Interviewer: The target is a bacterial BrnT family toxin, with this sequence: MDAKLSWNETKRQINLQKHGLDFASAGVVLDSRYRLDIPVVRGAELRTMSMSYAMGFLAVLTVVHTARDASIRIISFRRASREEREAYLVWIENECDEP

The starting minibinder is: SRERRRREHQIRILQRLLGFFGRMFESAAGALLRGGSRQARRDMPVMEAYFGRKAAAILARLAELRQ

A model of the two together, with the target as the first chain:
């Protein structure tokens, strides 16, 4: 990971309590070769939702983040919903096999 | 045959993927418009380009499978 991660510490603690995932580990998604990025809007701001299977978690994980100066600001980090996971798996089969 | 069923299945899952991206676009576009016109004017073209590219790629794959 070349970019530095940053976050609001209160939000990190809430996310850890709610989802069991630490923002500090978001690199498992953000550094993935097989990452799917989707623009989303949170709080009226354009952000990026990144999804990837993460081997150490045996799950598809989702990170919402945005650029801040020279860092990637982490907004949330959770397991993908069923719909998101299904979309990711279909995308992987059809994008990773082909230009 | 097994090959025909695989193709039909792939058509169905690509249609679901297209639906997913459509819903993602509609959700994001709606949130931008509710959030204010200045941000919408800046960010809507970025979203339209992204979701347009995804839709076009999926539609091209569907056209190939339906030949």
């Amino acid at each position: 990971m070349d970019a530095k991660l940053s976050w609001n510490e209160t939000k990190r603690q809430i996310n850890l309590q709610k989802h069991g995932l630490d923002f500090a580990s978001a690199g498992v998604v953000l550094d993935s070769r097989y990452r799917l990025d989707i623009p989303v809007v949170r709080g009226a701001e354009l952000r990026t939702m990144s999804m990837s299977y993460a081997m150490g978690f045996l799950a598809v994980l989702t990170v919402v983040h945005t650029a801040r100066d020279a860092s990637i600001r982490i907004i949330s980090f959770r397991r993908a919903s069923r719909e998101e996971r299904e979309a990711y798996l279909v995308w992987i089969e059809n994008e990773c096999d082909e230009p | 045959s097994r090959e025909r069923r695989r193709r039909e299945h792939q058509i169905r899952i690509l249609q679901r993927l297209l639906g997913f991206f459509g819903r993602m676009f509609e959700s994001a576009a709606g949130a931008l418009l509710r959030g204010g016109s200045r941000q919408a004017r800046r960010d809507m073209p970025v979203m339209e380009a992204y979701f347009g590219r995804k839709a076009a790629a999926i539609l091209a794959r569907l056209a190939e499978l339906r030949q």

Every structure and outcome here reflects a computed prediction of the interface, with nothing measured in a lab.

The first trial is p.Asp43Leu, in the binder's second helix, where the aspartate rests against target Leu46. What happens?

Designer: It ranks lower, so the starting design remains our baseline. Leu43 still meets target Leu46, but binder Val46 and Met47 lose that contact, and Met47 picks up target Pro39. Binder Phe20 also loses target Glu84. Pairing two leucines looks attractive, yet it may unsettle the neighbouring packing.

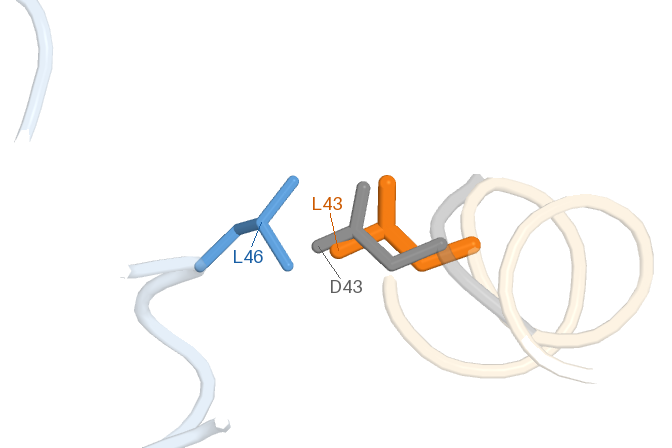
Binder p.Asp43Leu beside target Leu46, with the old side chain gray, the new one orange and the target blue. These views use one predicted model apiece and draw its polar contacts as dashes; only those that persist from model to model count as bonds in the text.

Interviewer: In the first helix, binder Ile13 sits against target Val90. How does p.Ile13Leu fare?

Designer: It is predicted to boost binding and becomes the baseline. Leu13 keeps the Val90 contact, while binder Ala57 gains target Cys96 and binder Val46 loses target Leu46. The two side chains are the same size, so shape probably matters: leucine branches farther from the backbone and may fit this helical site more easily.

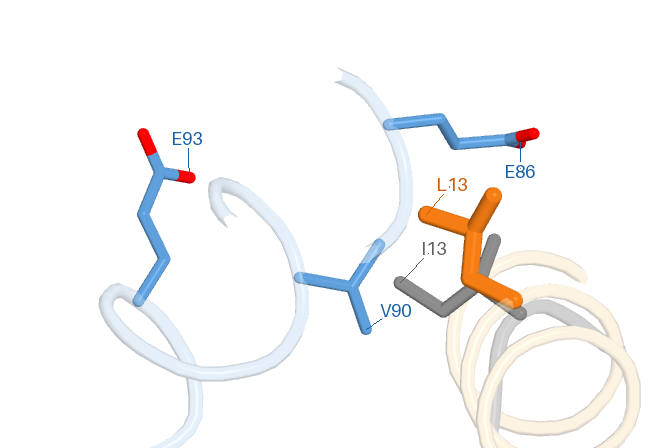
Binder p.Ile13Leu with target Glu86, Val90 and Glu93.

Interviewer: Next, p.Gly35Ala comes with p.Leu62Ile. Binder Gly35 grazes target Ala44, and binder Leu62 has no consistent partner on the target.

Designer: The pair scores above the baseline, and both mutations carry forward. Contacts hardly change, with Ala35 lightly touching Ala44 and Ile62 staying off the target. Alanine may steady the first helix better than flexible glycine, but neither mutation can be credited alone.

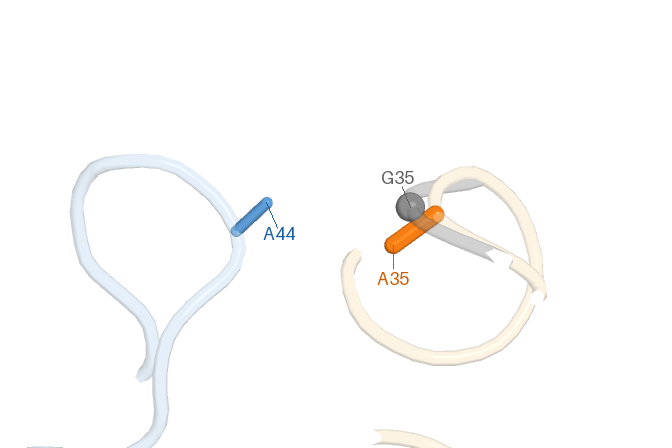
Binder p.Gly35Ala beside target Ala44.

Interviewer: What about p.Leu13Val with p.Ala28Asp? Binder Leu13 lies against target Val90, and binder Ala28 just brushes target Val41.

Designer: That variant ranks far lower and is dropped. It has no reliable predicted placement, so there are no new contacts to read. A charge beside nonpolar Val41 could be costly, and valine restores a branch next to the backbone at position 13. Either or both could be responsible.

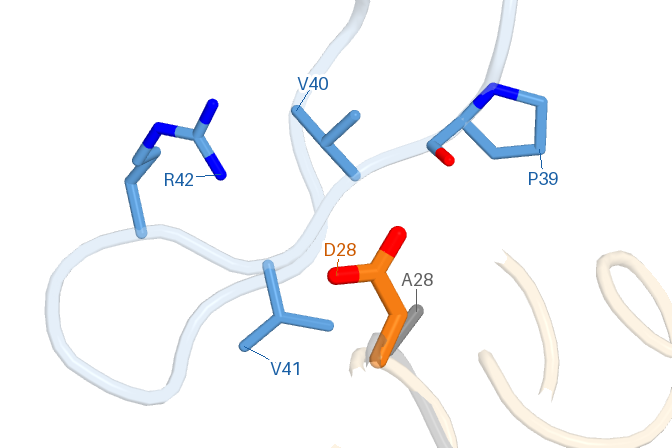
Binder p.Ala28Asp, with the variant overlaid on the earlier design's pose, near target Pro39, Val40, Val41 and Arg42.

Interviewer: Another trial combines p.Phe21Val and p.Leu32Phe. Binder Phe21 contacts target Ile38, and binder Leu32 contacts target Val41.

Designer: Together they are predicted to diminish binding sharply, so the baseline stands. The prediction again cannot place the binder with confidence. Shrinking residue 21 might leave a hollow over Ile38, and enlarging residue 32 might crowd Val41, but this trial cannot tell those possibilities apart.

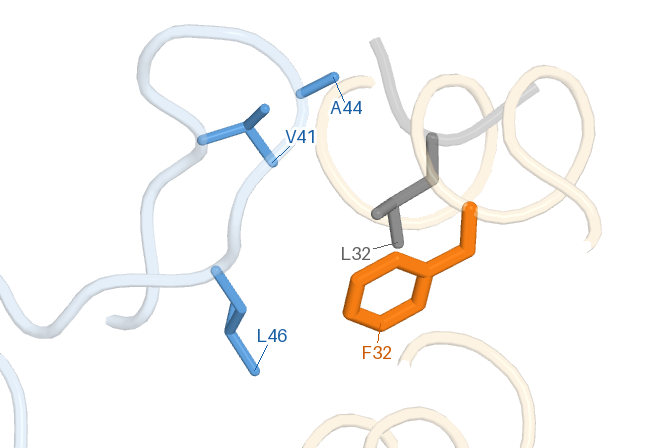
Binder p.Leu32Phe with target Val41, Ala44 and Leu46.

Interviewer: And p.Leu33Arg with p.Met47Val? Binder Leu33 makes no lasting target contact, while binder Met47 now only skims target Pro39 and Leu46.

Designer: This one ranks higher and becomes the new baseline. Arg33 stays off the target, Val47 skims the same residues, and binder Arg61 loses its hydrogen bond to target Asn94. Those contacts don't explain the gain. Arginine may suit an exposed position better than leucine, though its effect isn't isolated.

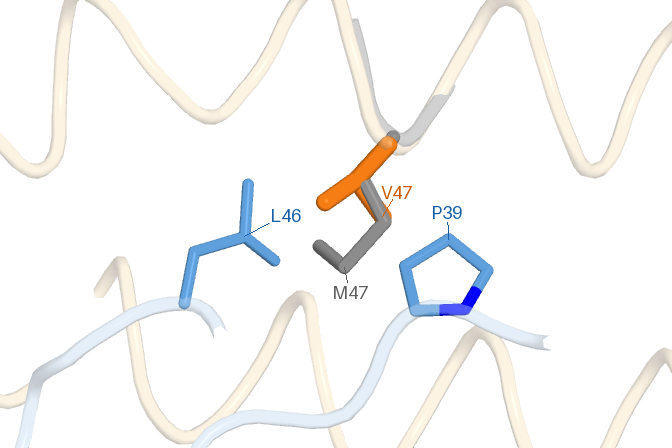
Binder p.Met47Val near target Pro39 and Leu46.

Interviewer: Now take p.Leu14Pro with p.Phe20Leu. Binder Leu14 leans on target Asn94, and binder Phe20 spans target Ile38, Glu84 and Ala87.

Designer: The variant scores far below the baseline and is set aside. The binder shifts, leaving Pro14 scarcely touching Asn94 and Leu20 against target Glu86 and Val90. Binder Leu13 and Arg16 gain contacts, but binder Leu17, Phe21 and Tyr50 lose target Ala87, Ile38 and Asp37, respectively. Proline may distort the helix, and leucine may be too small to bridge the target's strand and helix as the ring does.

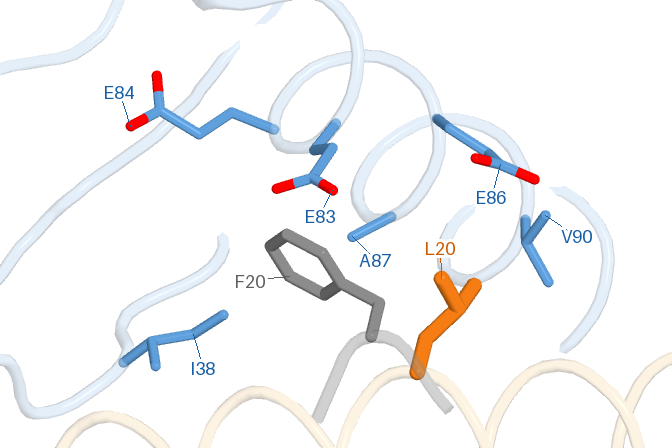
Binder p.Phe20Leu with target Ile38, Glu83, Glu84, Glu86, Ala87 and Val90.

Interviewer: Binder Met24 also touches target Ile38. What does p.Met24Ile do?

Designer: It ranks about level, so methionine stays. Ile24 keeps the Ile38 contact, and binder Ala28 settles against target Val41. Either hydrophobic side chain seems able to cover this part of the strand.

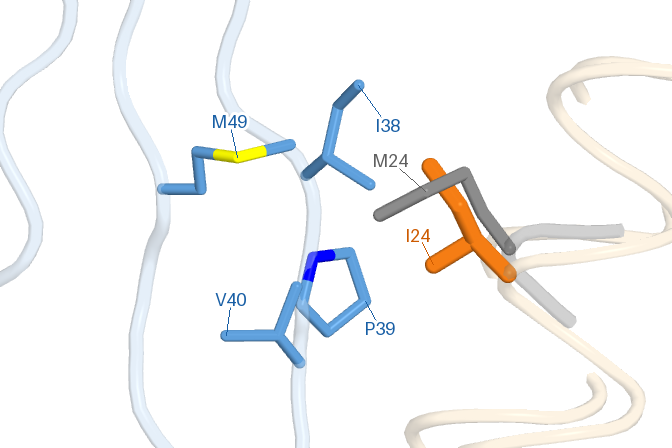
Binder p.Met24Ile with target Ile38, Pro39, Val40 and Met49.

Interviewer: How about p.Leu13Trp plus p.Ile58Leu? Binder Leu13 meets target Val90, and binder Ile58 has a glancing contact with target Cys96.

Designer: Predicted binding is essentially unchanged, and neither is kept. Trp13 reaches target Glu86 as well as Val90, Leu58 has no stable contact, and binder Gln10 gains a hydrogen bond to target Asn94. There appears to be room for a large ring at position 13, with no net benefit in this pairing.

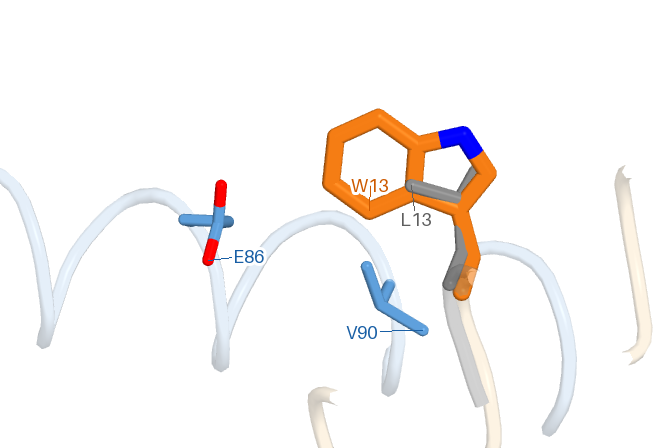
Binder p.Leu13Trp beside target Glu86 and Val90.

Interviewer: In the baseline, binder Gln10 only just reaches target Asn94. What comes of p.Gln10Trp?

Designer: It scores about the same, and glutamine remains. Trp10 lies against target Glu93 and Asn94. These polar residues probably offer little hydrophobic surface for the ring to bury, so the added contact may be worth little.

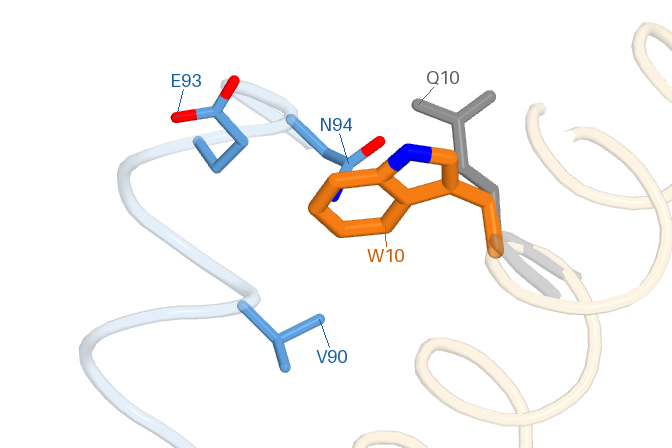
Binder p.Gln10Trp with target Val90, Glu93 and Asn94.

Interviewer: Then there is p.Ala40Ser, in the binder's second helix, where the alanine has no regular target contact.

Designer: The ranking holds roughly steady, and the baseline is unchanged. Ser40 brushes target Ala44, while binder Arg16 loses its salt bridge to target Glu86. That suggests this charge pair is not essential.

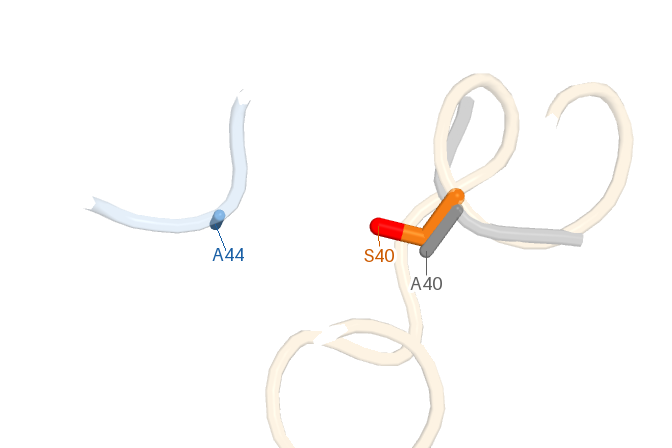
Binder p.Ala40Ser near target Ala44.

Interviewer: What of p.Glu8Gln with p.Ala31Glu? Binder Glu8 has no steady partner on the target, and binder Ala31 sits on target Val41.

Designer: They score on a par with the baseline and aren't carried forward. Gln8 remains unengaged, Glu31 still contacts Val41, and binder Ala57 gains target Cys96. Glutamate may lay its methylene groups against the valine while keeping its charge in water.

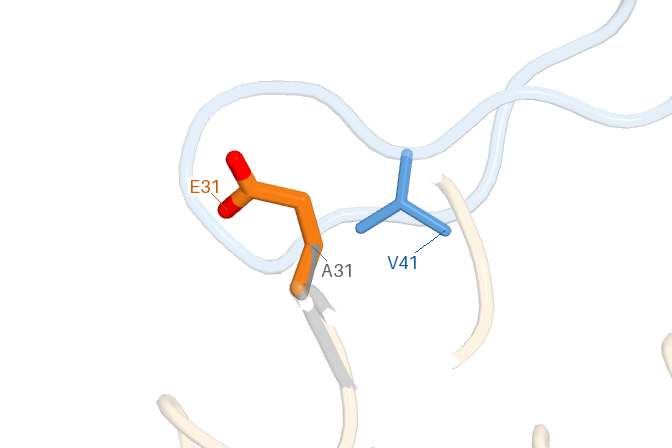
Binder p.Ala31Glu beside target Val41.

Interviewer: Consider p.Leu13Ile with p.Phe51Trp. Binder Leu13 touches target Val90, and binder Phe51 covers target Ile38 and Pro39.

Designer: The combination is predicted to diminish binding, so both are left behind. Ile13 keeps Val90, but Trp51 has no sustained target contact. Binder Lys54 and Ala57 gain target Asp97 and Cys96, respectively, without making up the difference. The larger ring may not fit against the strand, although isoleucine at 13 already ranks below leucine and could account for the drop too.

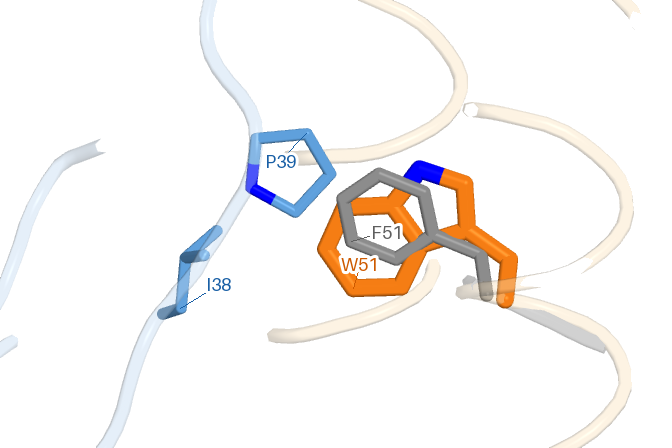
Binder p.Phe51Trp with target Ile38 and Pro39.

Interviewer: And p.Leu13Ala with p.Asp43Asn, where the old binder residues contact target Val90 and Leu46, respectively?

Designer: That is roughly a tie, so the baseline stays. Ala13 still reaches Val90, and Asn43 trades the Leu46 contact for a hydrogen bond to the backbone of target Ala44. Binder Gln10 hydrogen-bonds to target Asn94, while binder Ala28 and Leu32 gain target Val41 and Ala44. Both mutations seem tolerated, though opposing effects could be cancelling.

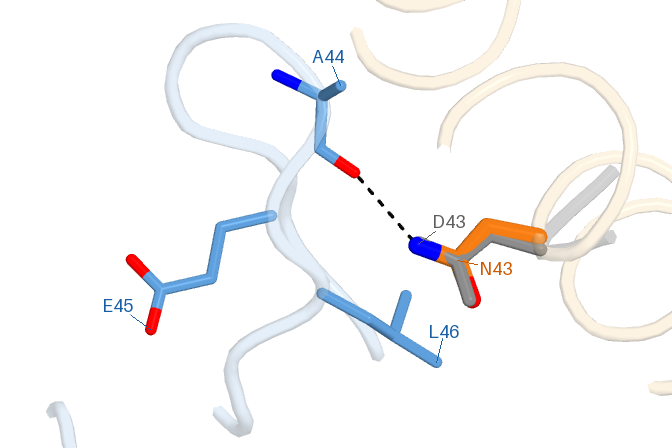
Binder p.Asp43Asn with target Ala44, Glu45 and Leu46.

Interviewer: What does p.Leu13Ser do alone, at that same contact with target Val90?

Designer: It ranks alongside the baseline, which keeps its leucine. Even small, polar Ser13 maintains the contact. Leucine's advantage over isoleucine may therefore come from avoiding a branch at the beta carbon, next to the backbone, more than from hydrophobic bulk.

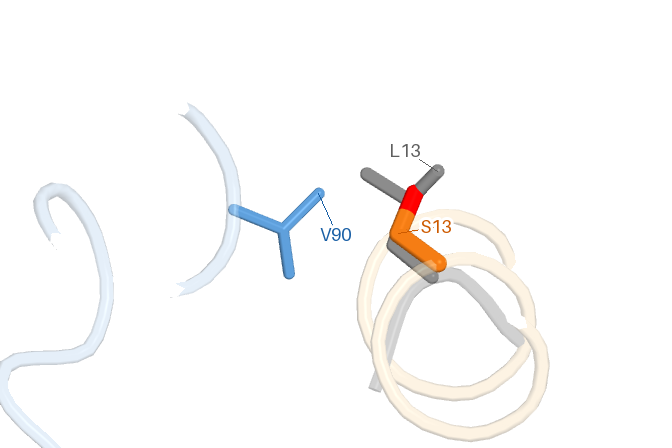
Binder p.Leu13Ser beside target Val90.

Interviewer: How does p.Leu14Ile fare with p.Leu17Tyr? Binder Leu14 touches target Asn94, and binder Leu17 nestles among target Ala87, Val90 and Trp91.

Designer: The pair ranks far lower and is not kept. Both new residues retain those partners and add target Cys96. Binder Gln10 gains a hydrogen bond to target Asn94 and binder Val47 closes on target Leu46, but binder Phe21 loses target Leu36 and binder Tyr50 loses its packing against target Asp37. Tyrosine may be too bulky for this site, loosening the fit along the strand, though beta-branched Ile14 could also contribute.

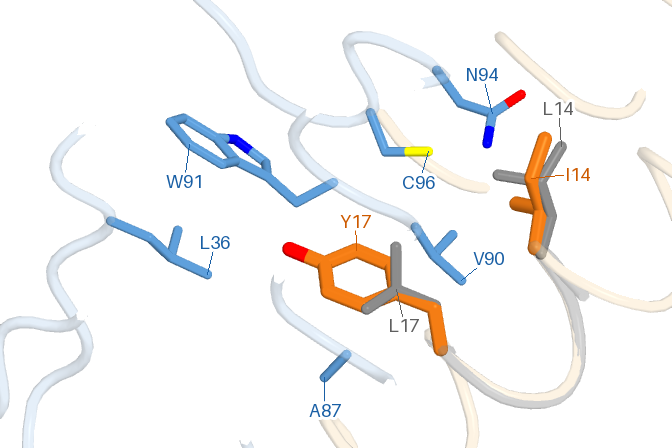
Binder p.Leu17Tyr and p.Leu14Ile with target Leu36, Ala87, Val90, Trp91, Asn94 and Cys96.

Interviewer: Which design comes out best overall?

Designer: The baseline carrying p.Ile13Leu, p.Leu33Arg, p.Gly35Ala, p.Met47Val and p.Leu62Ile. It ranks far higher than the start, and its predicted interface is confident.

Its sequence is: SRERRRREHQIRLLQRLLGFFGRMFESAAGALRRAGSRQARRDMPVVEAYFGRKAAAILARIAELRQ

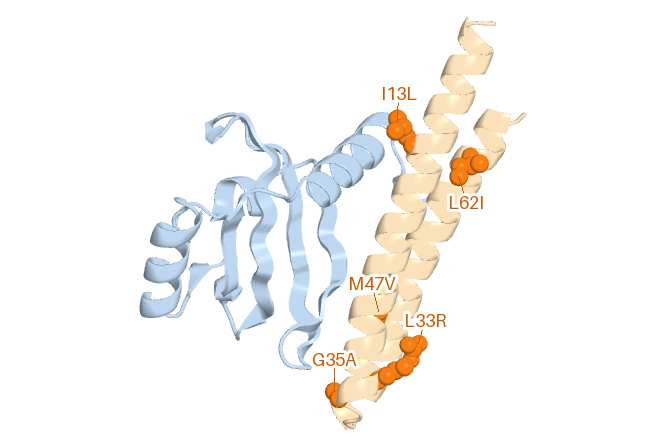
The whole final complex, with the target pale blue, the binder pale orange and the side chains that differ from the start as orange spheres.

Interviewer: So what does this target want from a binder?

Designer: The predictions favor a hydrophobic face spanning the target's strand around Ile38 and its helix around Ala87. Binder Leu17 fits against the helix, Phe20 bridges helix and strand, and Phe21, Met24, Tyr50 and Phe51 surround target Ile38. Binder Tyr50 also hydrogen-bonds to the backbone of target Asp37. Farther along, binder Ala31 and Leu32 cover target Val41. Binder Arg16 and Arg23 pair with target Glu86 and Glu83, though the first bridge looks dispensable.

On the binder, the predictions support keeping leucine at 14, 17 and 32, phenylalanine at 20, 21 and 51, and alanine at 28, with the caution that these were changed only in paired mutations. They favor a short polar residue over leucine at 43, and a side chain without beta branching at 13, where size seems to matter little. Positions 10, 24, 31 and 40 accept the alternatives tried. The changes to be wary of are proline within the first helix, a charge at 28, and any resizing of the central hydrophobic side chains, even when it adds contacts.